Mutating a minibinder against a YbjN domain-containing protein

The target is a YbjN domain-containing protein from Actinomycetota.

Target sequence, possibly a single domain of the protein: MADDTAAAHVPDDPYADDPPTTPEELGRIEALVDAWAARELADNPVVAAVERGDESGVRRWFVRVHGEEKDVSTIWLTLRQRTLHYETYVMPAPEENHARFYEHLLRRNIALTGVAFAIGIEDAVFLHGAIPARTVDEVALDRILGVVYATVEQCFRPALRIGYASRFA

Starting binder: MIIRAKKTFSNPYITSAPYFDEDDPDIYIFVDALKKPETGEYYPFTIKLNGITYDVEVEDDDESNELILTLRR

Structure prediction before any mutation:
Amino acid sequence: MADDTAAAHVPDDPYADDPPTTPEELGRIEALVDAWAARELADNPVVAAVERGDESGVRRWFVRVHGEEKDVSTIWLTLRQRTLHYETYVMPAPEENHARFYEHLLRRNIALTGVAFAIGIEDAVFLHGAIPARTVDEVALDRILGVVYATVEQCFRPALRIGYASRFA
Amino acid sequence: MIIRAKKTFSNPYITSAPYFDEDDPDIYIFVDALKKPETGEYYPFTIKLNGITYDVEVEDDDESNELILTLRR
């Protein structure tokens, strides 16, 4: 019976599995996100609303923000067994200049940390990311909100000017 | 004021229907209209157009595949 019991085994594989988050730990993280969202609604002037998803057994938050460039966005947080996913719908598929439009977004991705532009359903542009559930805290949540908000604000109008160029002639 | 915007994306929680004004290219509305999955009702929101803040109510027109935005000062 072979048993690898090496006491000094140090994981050097960045893909080593973490243990699943326990129900008690998920509950703690959910309460932390609830408290964070309430503070953002009260204190952050760009946060206009926070709503919980109503699907049974699904831990989801919708954070509505108002921007200067994109008037209203909804940031969607979903706490799963091992990860916190976050995403926002940025804009529909472009009407023109498709190759240039998508190239522009791909070139922006390399400068982003923790988020990336992606083509989603109906060829629409989403900004999305995920972090391990066990790493969720106030700092991580602030960073997520900040990077999603700032990225949409920086990228929205330039991308719009490319993909909808004829609307601006 | 009433705006009709063609839906470009929809899932159970969000409908997007961008609007571009035909006369003024600086007037456009890109909004993620948040809705309740069980009822399909949209949450109202506010927007600012040319320095004026409007309250916006949203409803579907499924026959035309549009959102109807009712803007009130």
């Amino acid at each position: 019976m072979a048993d690898d019991t090496a006491a000094a085994h140090v994981p050097d594989d960045p893909y080593a599995d973490d243990p699943p988050t326990t129900p008690e730990e998920l509950g703690r993280i959910e309460a932390l996100v609830d408290a964070w969202a309430a503070r953002e609604l009260a204190d952050n002037p760009v946060v206009a609303a926070v709503e919980r998803g109503d699907e049974s057994g699904v831990r989801r938050w919708f954070v509505r923000v108002h921007g200067e460039e994109k008037d209203v966005s909804t940031i969607w947080l979903t706490l799963r067994q091992r990860t916190l996913h976050y995403e926002t719908y940025v804009m529909p598929a472009p009407e023109e200049n498709h190759a240039r439009f998508y190239e522009h977004l791909l070139r922006r991705n390399i400068a982003l940390t923790g988020v990336a532009f992606a083509i989603g359903i109906e060829d629409a542009v989403f900004l999305h990311g995920a972090i391990p559930a066990r790493t969720v805290d106030e700092v991580a949540l602030d960073r997520i909100l900040g990077v999603v908000y700032a990225t949409v604000e920086q990228c929205f109008r330039p991308a719009l000017r490319i993909g909808y160029a004829s609307r601006f002639a | 004021m009433i705006i009709r915007a063609k839906k470009t994306f929809s899932n159970p929680y969000i409908t997007s229907a961008p609007y571009f004004d035909e006369d003024d290219p600086d007037i456009y509305i890109f909004v993620d209209a948040l809705k309740k999955p069980e009822t399909g009702e949209y949450y109202p929101f506010t927007i600012k157009l040319n320095g004026i803040t409007y309250d916006v109510e949203v409803e579907d027109d499924d026959e035309s595949n549009e959102l109807i935005l009712t803007l009130r000062r």

All structures and outcomes here are computed rather than measured, with each effect on binding judged by how a structure prediction model rates the interface.

1. What does I47Y do in the binder's fourth strand, where I47 only grazes target D71 and V72? Predicted affinity holds about level, so the starting design remains the parent, the best design so far on which each mutant is built. The tyrosine rests against target D71, but that closer contact seems to add little.

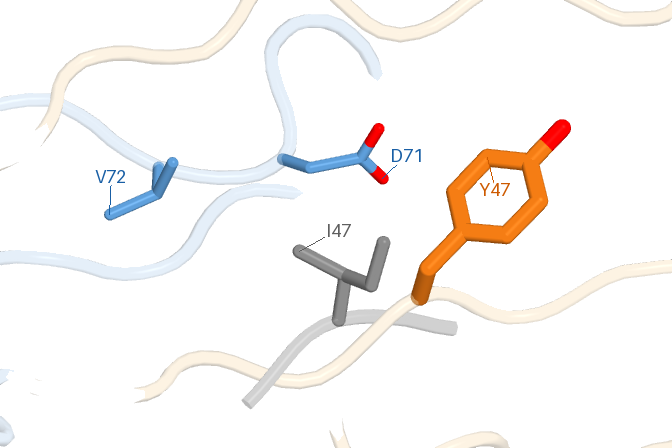
I47Y beside target D71 and V72, with the old side chain in gray, the new one in orange and target residues in blue. Dashes in these pictures mark polar contacts in a single prediction; a bond that most other predictions lack is treated as absent in the text.

2. How does S16T fare in the binder's second strand, where S16 lies against target Y89? It comes out ahead in the prediction and becomes the parent. Threonine keeps the Y89 contact, while binder F30 gains target M91 and a few other contacts come and go. Threonine's branched side chain suits strands, so it may steady this one.

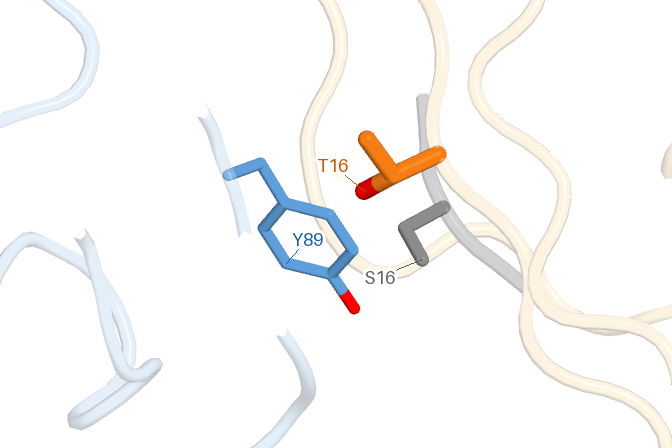
S16T next to target Y89.

3. What happens with F45T, which replaces a fourth-strand ring resting on target V72? Predicted affinity falls sharply, and the parent stays. The mutant cannot be placed reliably on the target, so its contacts are unknown. Threonine is plausibly too small to cover the nonpolar valine as phenylalanine does.

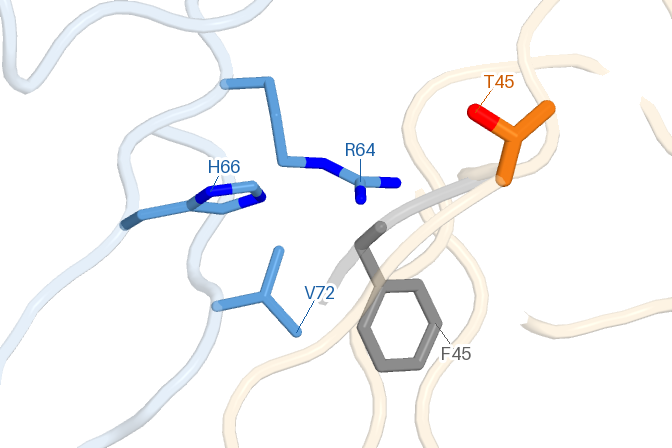
F45T laid onto the parent's pose, with target R64, H66 and V72.

4. What if F9N and Y13S are made together? Binder F9, in the first strand, touches target W76 and I121, while loop residue Y13 meets target G53, D54 and F62 and hydrogen-bonds to D54. The mutant comes out behind in the prediction and is set aside. Its position on the target is uncertain. Trading both rings for small polar groups probably costs nonpolar packing, though neither mutation can be blamed separately.

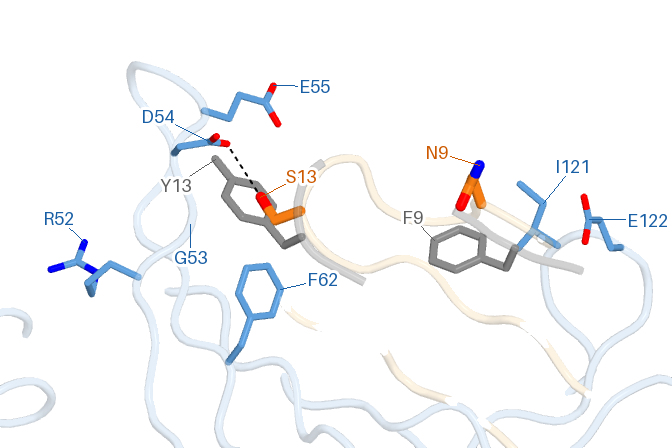
F9N and Y13S among target G53, D54, F62 and I121.

5. What does I14W do in the second strand, where binder I14 sits against target F62, T74 and W76? Predicted affinity falls, so isoleucine stays. No dependable arrangement of the complex emerges, but tryptophan may be too bulky for a spot already flanked by the target's own rings.

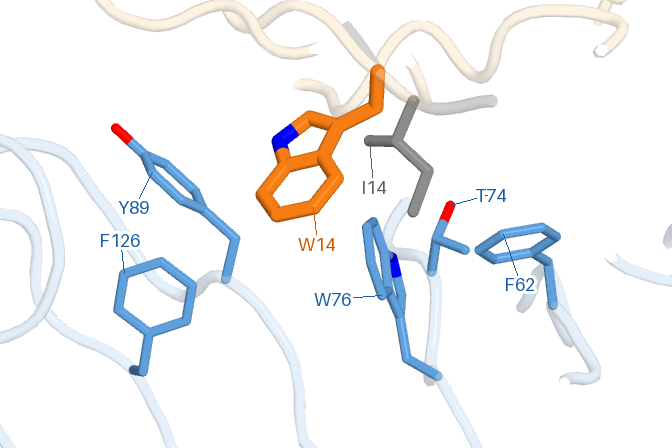
I14W with target F62, T74, W76, Y89 and F126.

6. How does the binder respond to the loop mutations P12K and Y13M? P12 has no lasting contact with the target, and Y13 lies on target G53, D54 and F62, hydrogen-bonding to D54. Predicted affinity rises, and both mutations pass into the parent. M13 lies against target E51 and F62, while K12 just brushes target D54 and E55. A flexible nonpolar chain on F62 and a positive charge near acidic residues could each help, and their shares cannot be separated.

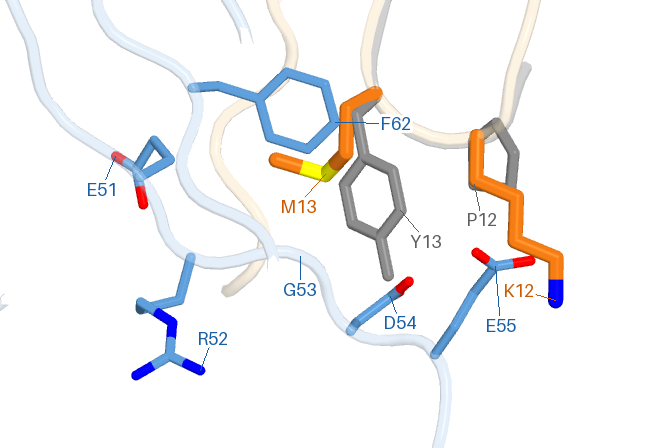
P12K and Y13M near target E51, D54, E55 and F62.

7. What comes of L34R in the third strand, where binder L34 touches target F62 and R64? The mutant comes out behind in the prediction, and leucine is kept. The arginine still touches F62 and forms a salt bridge with target E51, but it also brings its positive charge close to target R64. That repulsion, or the loss of leucine's nonpolar shape, may outweigh the bridge.

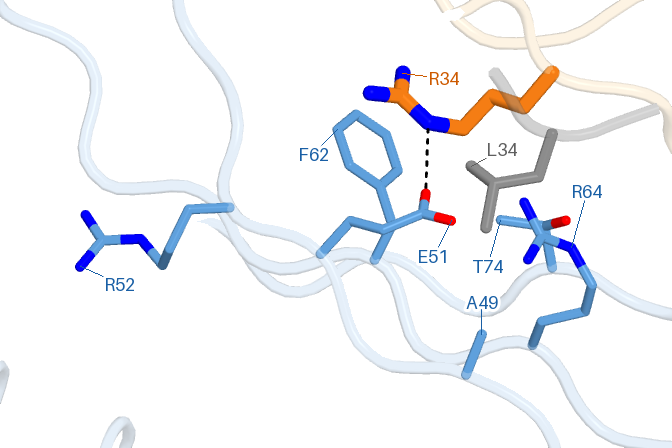
L34R with target E51, F62 and R64.

8. What is the effect of Y28F with F30L, both in the third strand? Binder Y28 hydrogen-bonds to target R157 and touches L160 and F168, while binder F30 nestles among target M91, P92, F156 and L160. Predicted affinity falls steeply, leaving the parent unchanged. F28 keeps the nonpolar contacts but has no hydroxyl for R157, and L30 reaches only P92 and F156. Either the missing hydrogen bond or the thinner packing could be responsible.

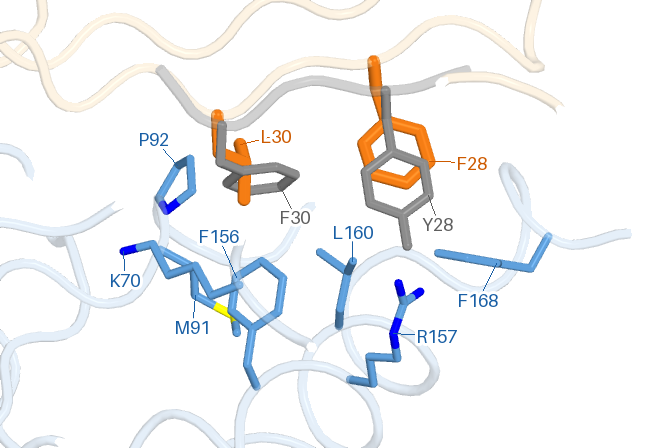
Y28F and F30L facing target M91, P92, F156, R157, L160 and F168.

9. How does F9P fare, given that binder F9 now contacts target W76, I121 and F126? It comes out far behind in the prediction and is dropped. Proline merely skims target Y89 and E122, and binder D32 loses a hydrogen bond to target T74. Removing the ring likely leaves a hydrophobic patch uncovered, and proline, which lacks a backbone NH, may also disturb the strand.

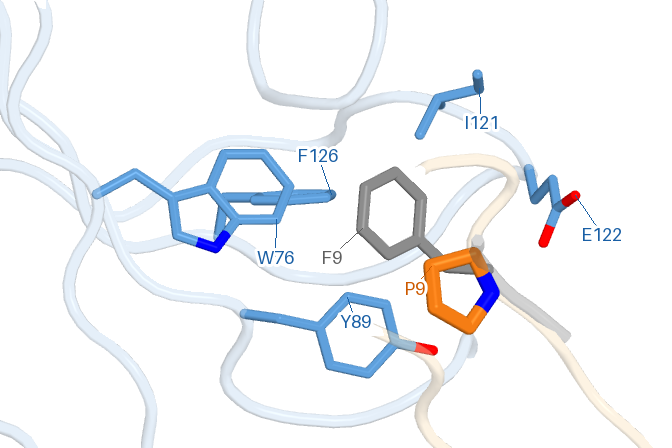
F9P with target W76, Y89, I121, E122 and F126.

10. What does P18M do in the second strand, where binder P18 rests on target P92? Predicted affinity rises strongly, and this mutant becomes the parent. Methionine reaches Y164 on a target helix, while binder T8 picks up contact with P92. The long, flexible side chain probably fits well against the aromatic ring, and taking proline out of a strand may help too.

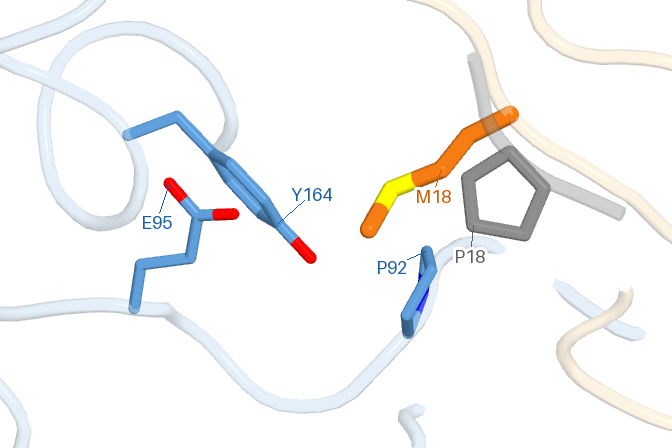
P18M near target P92, E95 and Y164.

11. What follows from M18D with L34V, when binder M18 touches target Y164 and binder L34 touches target F62 and R64? The pair comes out far behind in the prediction, and neither is kept. D18 sits on target P92 instead of Y164, V34 retains only F62, and binder T8 loses its hydrogen bond to target Y89. Shorter reach at either position, or a charge set against nonpolar P92, could explain the drop.

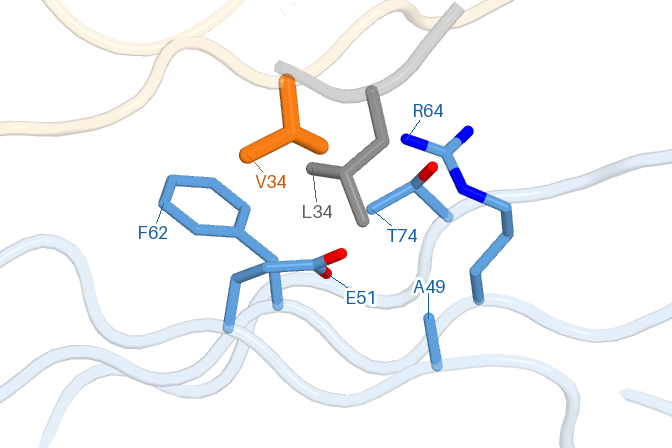
L34V with target A49, E51, F62, R64 and T74.

12. What about F30L with Y43I? Binder F30 contacts target P92, F156 and L160, while Y43, in a binder loop, lies on target A49, E51 and R64 and hydrogen-bonds to E51. Predicted affinity falls, and the parent stands. L30 touches target M91 and F156. I43 touches E51 without that hydrogen bond and makes a backbone hydrogen bond to R64. Leucine misses target L160 here as in mutant 8, which suggests a role for the ring, although F30L has a companion mutation both times.

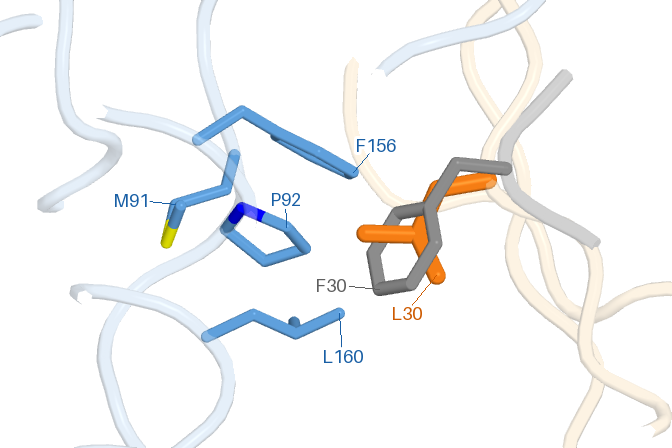
F30L among target M91, P92, F156 and L160.

13. How do I47T and K48H play out in the fourth strand, where I47 now rests on target D71 and K48 scarcely reaches it? Predicted affinity is essentially unchanged, so the parent is retained. T47 hydrogen-bonds to D71, H48 stays at the fringe, and binder K12 gains a salt bridge with target E55. These polar contacts may do little more than replace interactions with water.

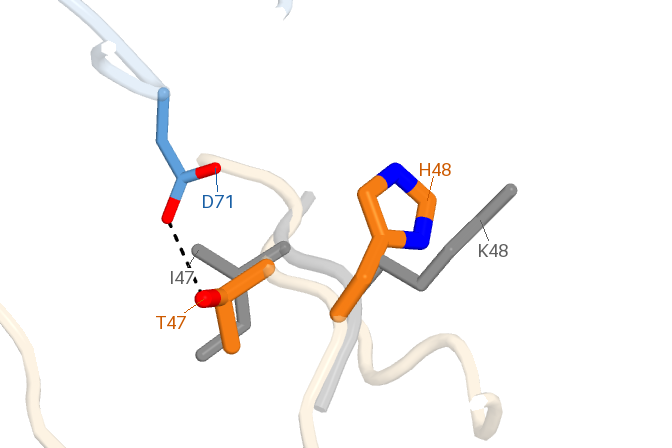
I47T and K48H beside target D71.

14. What happens when I14F replaces the binder isoleucine lying on target F62, T74 and W76? The mutant comes out behind in the prediction and is not carried forward. Phenylalanine keeps F62 and W76 but misses T74, and binder F9 loses target W76 and F126. Taken with I14W, this suggests that a ring here crowds the surface shared with F9.

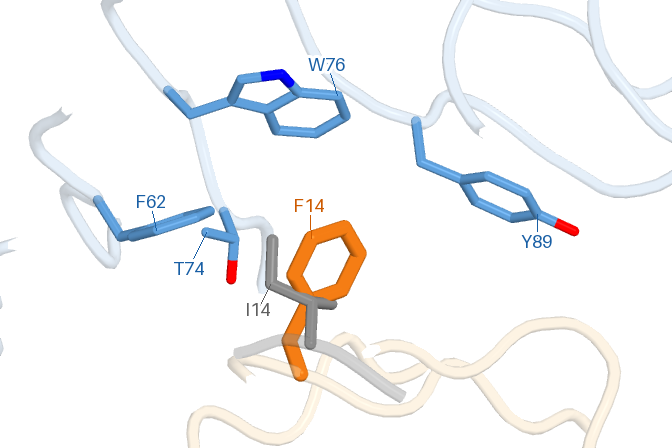
I14F with target F62, T74, W76 and Y89.

15. How does I14L fare alongside F20E? Binder I14 touches target F62, T74 and W76, and F20, further along the second strand, lies against target Y164, R167 and F168. Predicted affinity falls a long way, and the parent stays. The modelled complex is too uncertain to read contacts from. Glutamate may suit that largely aromatic patch poorly despite R167, and leucine may fit differently from isoleucine, but the effects are confounded.

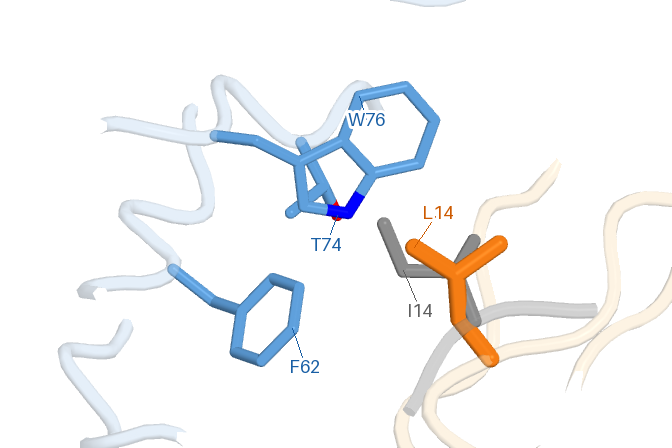
I14L with target F62, T74 and W76.

16. What does F9V do, with binder F9 now spanning target W76, Y89, I121 and F126? It comes out far behind in the prediction, so phenylalanine remains. Valine touches target Y89, I121 and E122 but reaches neither W76 nor F126. Since valine is nonpolar and well suited to strands, the likely loss is the large ring, which asparagine and proline also lack.

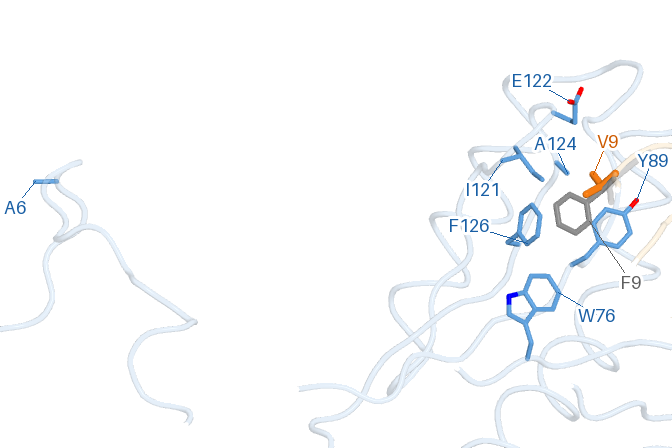
F9V among target W76, Y89, I121, E122 and F126.

17. What results from M18I with A33Y, where binder M18 rests on target Y164 and third-strand A33 only grazes target R64? Predicted affinity falls sharply, and both mutations are discarded. I18 contacts target P92 in place of Y164, and Y33 still hardly meets R64. Proline and aspartate also miss Y164, which points to methionine's reach, although a cost from A33Y cannot be excluded.

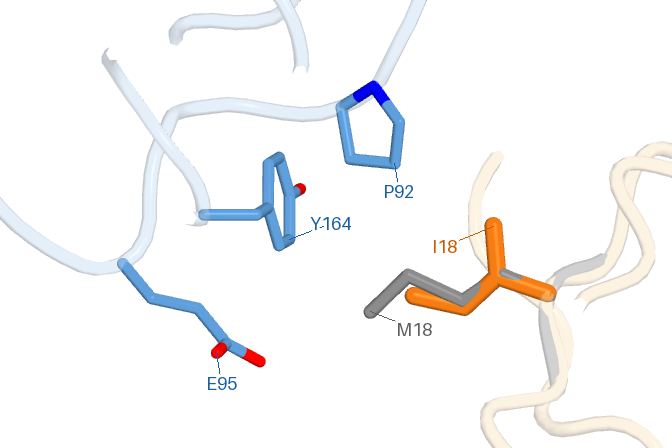
M18I near target P92, E95 and Y164.

Which design is best overall? Mutant 10, carrying P12K, Y13M, S16T and P18M, comes out far ahead of the starting binder in the prediction, and its interface is modelled with confidence.

Its sequence: MIIRAKKTFSNKMITTAMYFDEDDPDIYIFVDALKKPETGEYYPFTIKLNGITYDVEVEDDDESNELILTLRR

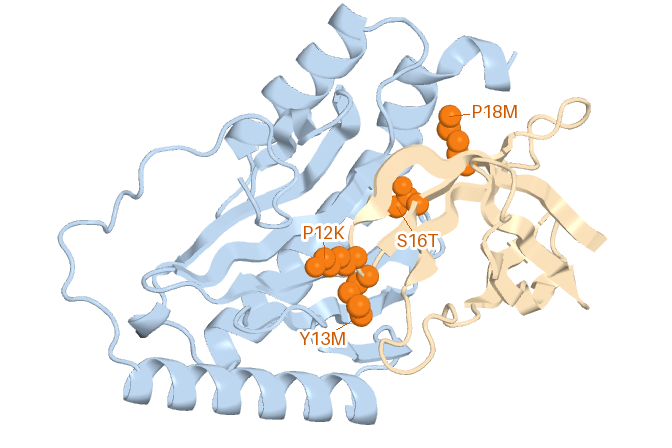
The whole final complex, with the target in pale blue, the binder in pale orange and the side chains that differ from the start as orange spheres.

So what does this target want from a binder? The predictions favor nonpolar side chains of well-matched size along the binder's strands. Single mutations give the clearest evidence: an aromatic F9 on target W76, Y89, I121 and F126, a compact I14 on target F62, T74 and W76, a long M18 reaching target Y164, and a large F45 on target V72. They also favor threonine over serine at binder position 16, beside target Y89, and leucine over arginine at 34, beside target R64.

Paired mutations give less certain support for keeping binder F20, Y28 and F30 aromatic against the target's helical residues from F156 to F168, for retaining binder Y43 near target E51, and for placing K12 and M13 together in the binder loop. Binder position 47 appears tolerant, and added hydrogen bonds or salt bridges do not reliably raise predicted affinity. The predictions favor avoiding small residues at binder positions 9 and 45, rings at 14, side chains at 18 that fall short of target Y164, and a positive charge at 34.